How does a small helical protein hold on to a surface that is part greasy and part charged? That is the problem posed by our target, a PAS domain-containing protein from Kiloniella. The site mixes leucines and a proline with arginines and polar groups, so any water a binder displaces has to be paid for with suitable contacts.

Here is the target: MIDIIRGSELPKQAAAEESFCRLYDYWRSVTPSDRTLPGRQHINPAEITDLLGRVALVDVHHDNDRIHFQYRLWGSIMTDIMGQDCTGKFIHNLFSGKQLETIQHAFESVVEFGCPHFCEVTWGVEEQESRRYKRLLLPLAADGENVNMILGSIAETEPMIEQPSLSRYAR

And here is the starting binder, 70 residues long: SSEEAREELEERVVRFLEQFFGDMDSEEMEEFMRRVREKVPSLSEEDIERDPEAVLAELIKRVYEEVNSR

Predicted complex (target, then binder):
């Protein structure tokens, strides 16, 4: 499993998604030369128009020693993939139990390390066979140092009806 | 109607800008929306109805290019 990305290259599983490569390369390209992280103010939506439906922006809220995460922007393709428009929702109101713990930890890792994060998961739904999706999280820091927003994207691969040979071994 | 569809598109642009550019100041927002409103009348109502996100993305692209070309 691949979590924090510390190098300059996406891991192979993330790089297999063309949208992730384009978003990652863009995010790196808009990072000012005197900073390690871009801020939301450096993201120009006109330069990623074909990706806007596939992205979400997450606000980072500090409350005492706790961090809460709220979807500020949720692309329409994200709604198609996830089955819900999460605009304005806090993740603790959307997820619970182990799923919440996993998502919260991933977002917290992006904030703590100021590094991209990649996750590949496979899960079953009651009315469908196993579904696979990939999630890329990119830190944004308005001041170039303290992560205050996360730029995220999801890619759903083909639904798993039978035993796939490649994607299961990518865990 | 066509006027309602165009007004709805303008509202979607404002919401998108507020969501994406939550720290955009009022002068930047006003200039951006002035240029958006100049272009909305020329947009195809059919395209807006069929694929409003694609129309929104193209509109944002055109306006942003104008602002940065000076």

Nothing is measured in a lab; the structures and the effect of every change are computed. Substitutions are always in the binder, and we compare each candidate with the parent sequence, the best design up to that point.

## Candidate 1

We begin with F16->M/D23->E/I60->A. F16 lies against target P45, L52 and L73, loop residue D23 forms a salt bridge with target R40, and I60 grazes target P45. When it comes to this trio, predicted binding gets worse. No reliable placement emerges. Lost hydrophobic bulk may matter, but we cannot separate the three effects.

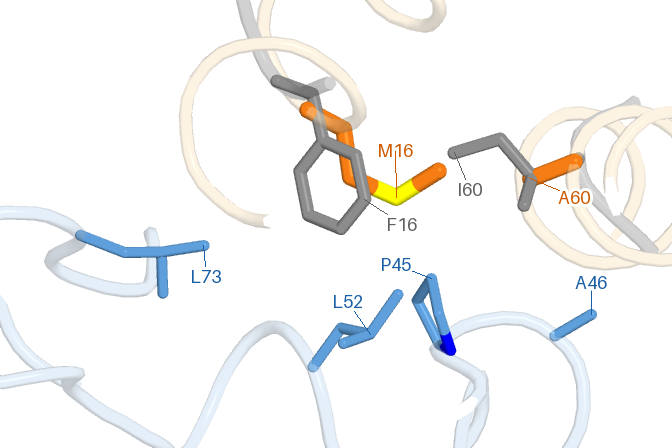
F16->M and I60->A near target P45, L52 and L73, with old side chains gray, new ones orange and target residues blue. Here and below, any dashes link polar atoms that lie close in one sampled model; the text counts only contacts that most of the models share.

## Candidate 2

Next comes F21->W/Y64->N. F21, in the first helix, touches target R40 and P45, while Y64, in the fourth, meets target N44. Predicted binding under this pair is impaired. The complex becomes uncertain, and either substitution could be responsible.

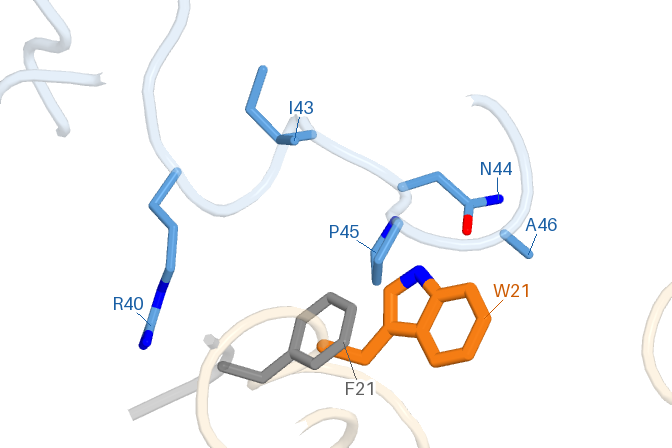
F21->W beside target R40, N44 and P45.

## Candidate 3

Consider I48->L/I60->V. I48, in the third helix, makes no lasting target contact, and I60 just brushes target P45. If these substitutions were made, binding would probably improve. The contacts look the same afterward and offer no explanation. Both substitutions enter the parent sequence.

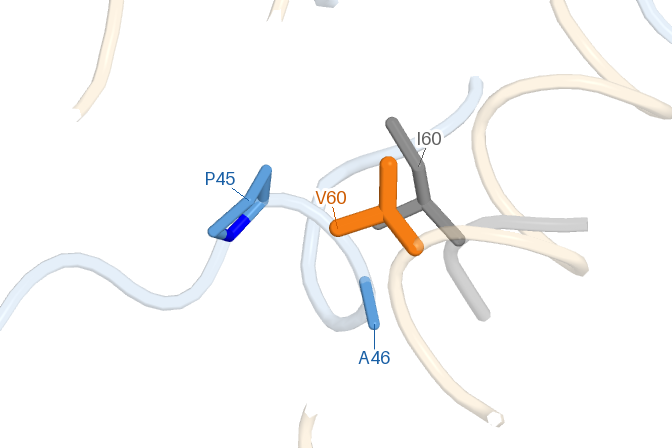
I60->V near target P45 and A46.

## Candidate 4

E53->I replaces a fourth-helix glutamate that hydrogen-bonds to target S76. The substitution reduces predicted affinity, and the binder finds no convincing position. Isoleucine's side chain cannot accept a hydrogen bond, which is the likely reason.

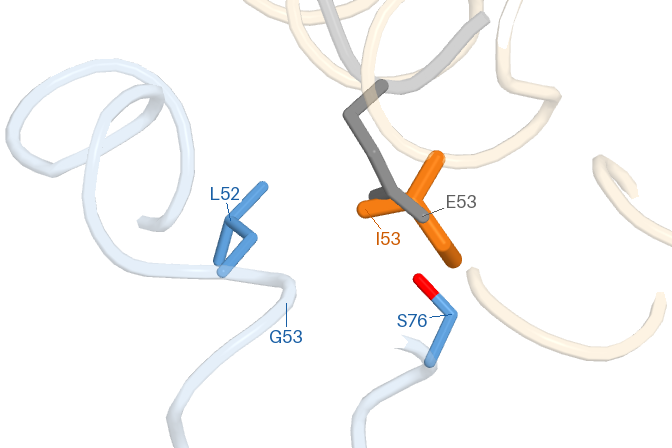
E53->I near target L52, G53 and S76.

## Candidate 5

Now take E8->A/A57->G. E8, in the first helix, has no regular partner on the target; A57, in the fourth, rests against target T49. Here modelled binding gets better. A8 stays out of contact, and G57 skims target T49 and L52. Removing a methyl group may let the helix settle closer, though A8 could also contribute. We carry both forward.

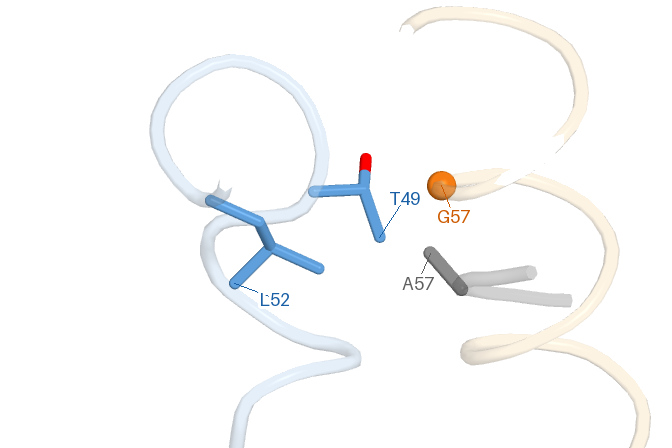
A57->G beside target T49 and L52.

## Candidate 6

In D23->E/E53->I, the aspartate pairs with target R40, and the glutamate bonds to target S76 while touching target I77. Predicted binding is severely impaired, with no dependable arrangement of the chains. Losing the serine bond again seems a likely cause; what the longer acid at 23 adds is unclear.

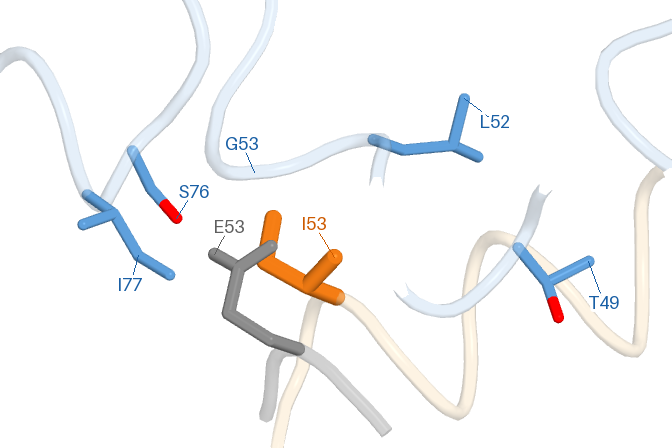
E53->I among target T49, L52, S76 and I77.

## Candidate 7

We turn to Q19->Y/F20->L, in the first helix. Q19 touches target L73 and makes a backbone hydrogen bond to target R72. F20 nestles among target R40, I43, P45, L57 and L73. With these changes, binding would probably be badly compromised. No trustworthy complex results, so we cannot tell which change disturbs this patch.

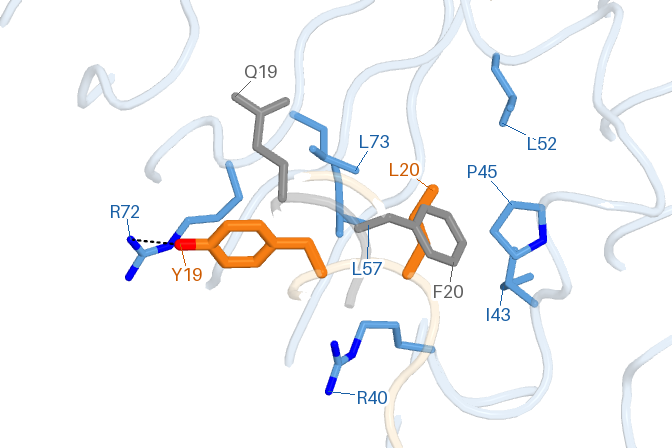
Q19->Y and F20->L near target P45, L57, R72 and L73.

## Candidate 8

F20->Q changes only the ring sitting in that largely hydrophobic patch. The substitution sharply reduces predicted affinity, leaving the binding geometry unresolved. An amide is costly to strip of water, and these nonpolar neighbors presumably offer little in return.

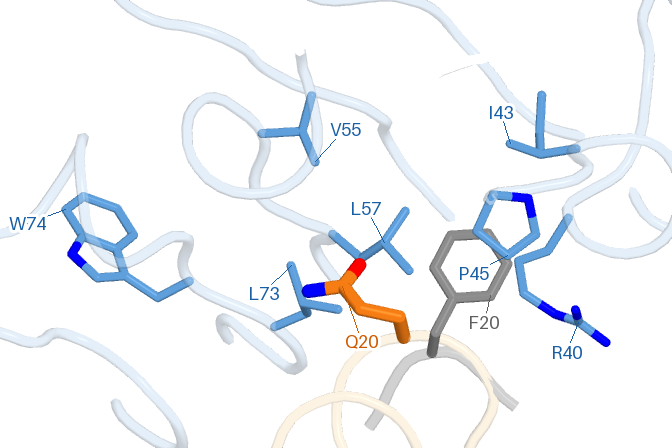
F20->Q laid onto the earlier design's pose, near target I43, P45, L57 and L73.

## Candidate 9

What about F16->L/D23->Y? F16 contacts target P45, L52 and L73, and D23 has its salt bridge to target R40. Predicted binding stays about where it was. L16 keeps the two leucines, while Y23 has no consistent partner. The binder repositions, and Q19 trades its backbone bond with target R72 for one with target R40. New contacts may offset the losses. The parent sequence stands.

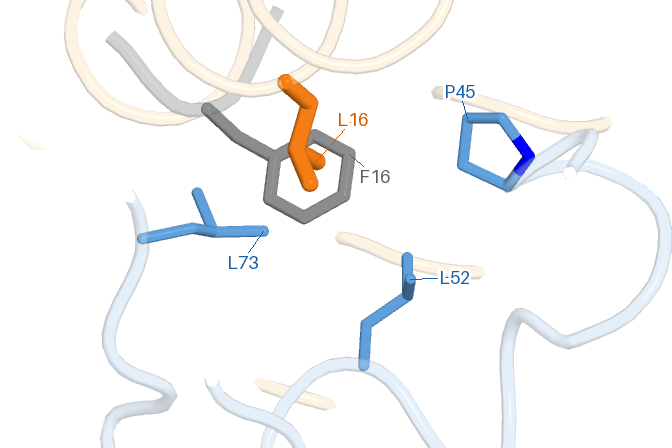
F16->L beside target P45, L52 and L73.

## Candidate 10

M24->D alters a loop residue with no persistent target contact. Modelled binding under this substitution is improved. D24 makes no lasting contact either, but the binder moves. Its D25 takes over from D23 in pairing with target R40, and F21 leaves target R40 and P45 while gaining a backbone bond to target R72. The aspartate may reshape the loop or complement the nearby arginines. We keep it.

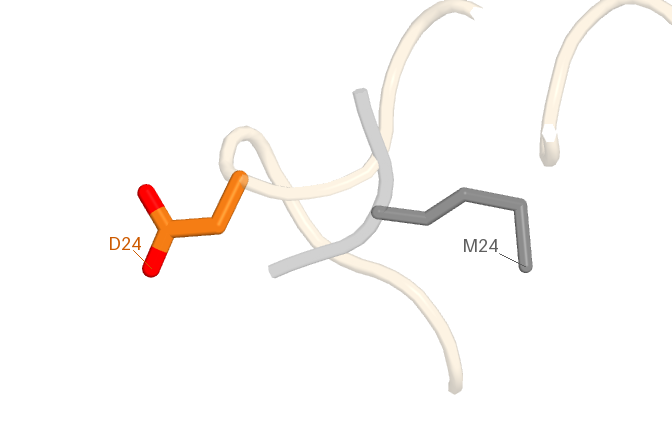
M24->D with the old binder laid onto the new pose, and no target residue close enough to draw.

## Candidate 11

Next is F20->W/G22->Q. F20 occupies its hydrophobic patch, with backbone bonds to target R40 and R72, and loop residue G22 lightly touches target R72. These substitutions would probably compromise binding. W20 reaches target L52 and Q22 leans on target R72, but the binder shifts, and positions 19 to 21 lose their backbone bonds. The added bulk may push this segment out of register.

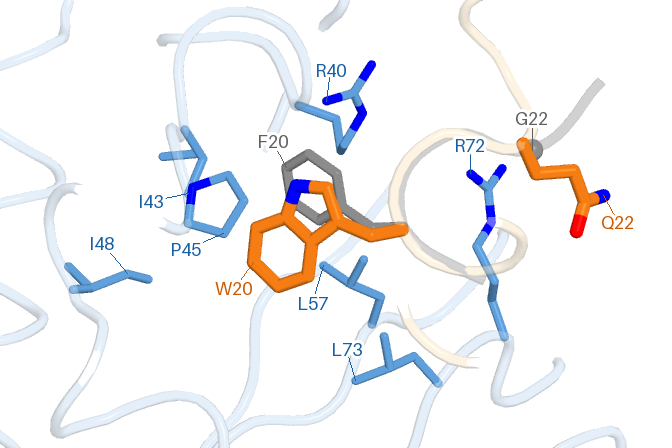
F20->W and G22->Q near target R40, P45, R72 and L73.

## Candidate 12

A5->L/L43->A changes a first-helix residue and a loop residue, neither regularly touching the target. The pair enhances predicted affinity. Both stay off the interface, yet F21 regains target R40 and P45, and D23 recovers its salt bridge. Some backbone bonds go, as does F16's contact with target P45. The benefit is presumably indirect, and both join the parent sequence.

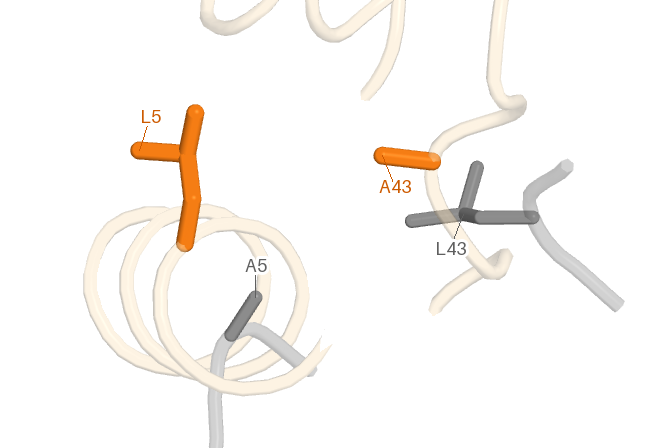
A5->L and L43->A, with no target residue close enough to draw.

## Candidate 13

In Q19->N/V60->I, the glutamine lies against target L73 and the valine against target L52. With this pair, predicted binding gets worse. The new residues keep the same partners, so the contacts do not tell us why.

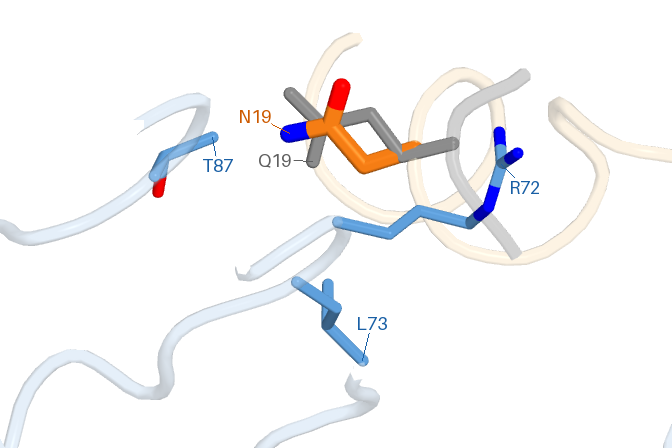
Q19->N near target R72, L73 and T87.

## Candidate 14

Now F20->H/E53->S/Y64->F. F20 fills its usual patch, E53 engages target S76 and I77, and Y64 covers target N44, P45 and A46. Predicted binding is greatly impaired, and no credible placement appears. A more polar ring at 20 and a shorter reach at 53 are plausible causes, though neither is isolated.

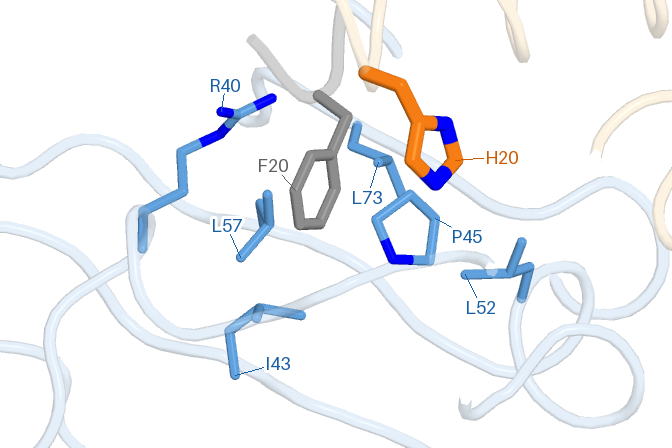
F20->H among target R40, I43, P45, L57 and L73.

## Candidate 15

Consider F20->L/G22->A/Y64->Q. Again F20 sits in the hydrophobic patch, G22 grazes target R72, and Y64 spans target N44 to A46. These substitutions would probably improve binding. L20 retains target P45 and L73, A22 still brushes target R72, and Q64 hydrogen-bonds to target N44. As the binder shifts, its R12 gains a salt bridge to target D85 and a bond to the backbone of target W74. These polar links may outweigh the lost packing. We keep all three, and note that leucine at 20 can work with different companions than in candidate 7.

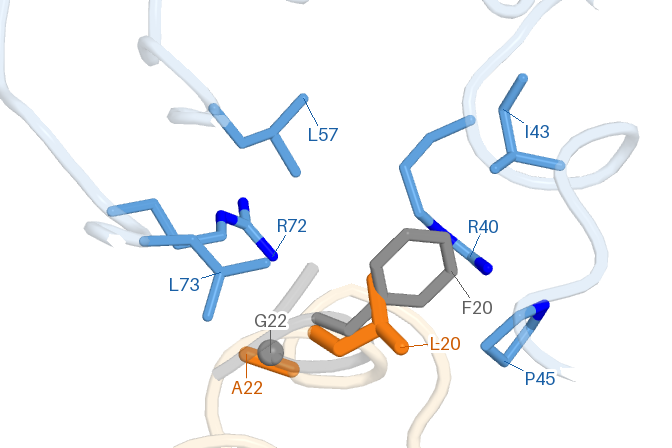
F20->L and G22->A near target P45, R72 and L73.

## What this target wants

Candidate 15 is the best design overall, with a confidently modelled interface and much better predicted binding than the start.

Its sequence is: SSEELREALEERVVRFLEQLFADDDSEEMEEFMRRVREKVPSASEEDLERDPEAVLGELVKRVQEEVNSR

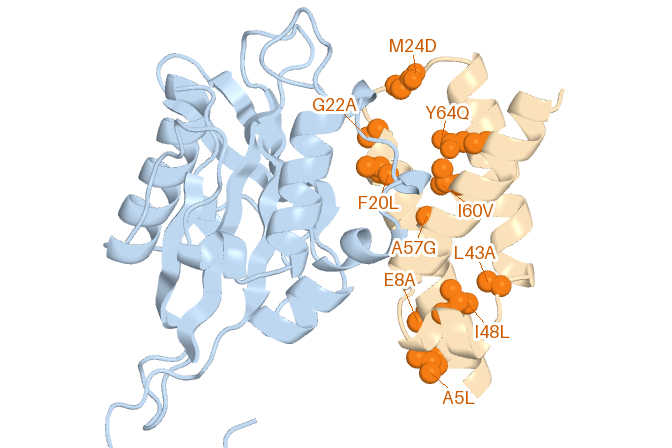
The final complex, with the target pale blue, the binder pale orange and side chains that differ from the start as orange spheres.

The predictions favor a hydrophobic center, with binder F16, L20 and F21 together covering target P45 and L73. Position 20 appears to want a nonpolar side chain of moderate size, leucine or phenylalanine.

Around that center, they favor matched polar partners: binder E53 with target S76, Q64 with target N44, R12 with target D85, and an acidic loop, including D23 and D24, near target R40 and R72. The best design also retains Q19 against target R72 and L73, and has small residues at 57 and 60, although those were changed only in combinations.

The clearest things to avoid are glutamine at 20 and isoleucine at 53, each predicted to weaken binding on its own. Histidine or tryptophan at 20 and replacements for Q19 are suspect on less direct evidence. And look beyond the contacts, because the predictions also reward changes at positions that make no lasting contact with the target.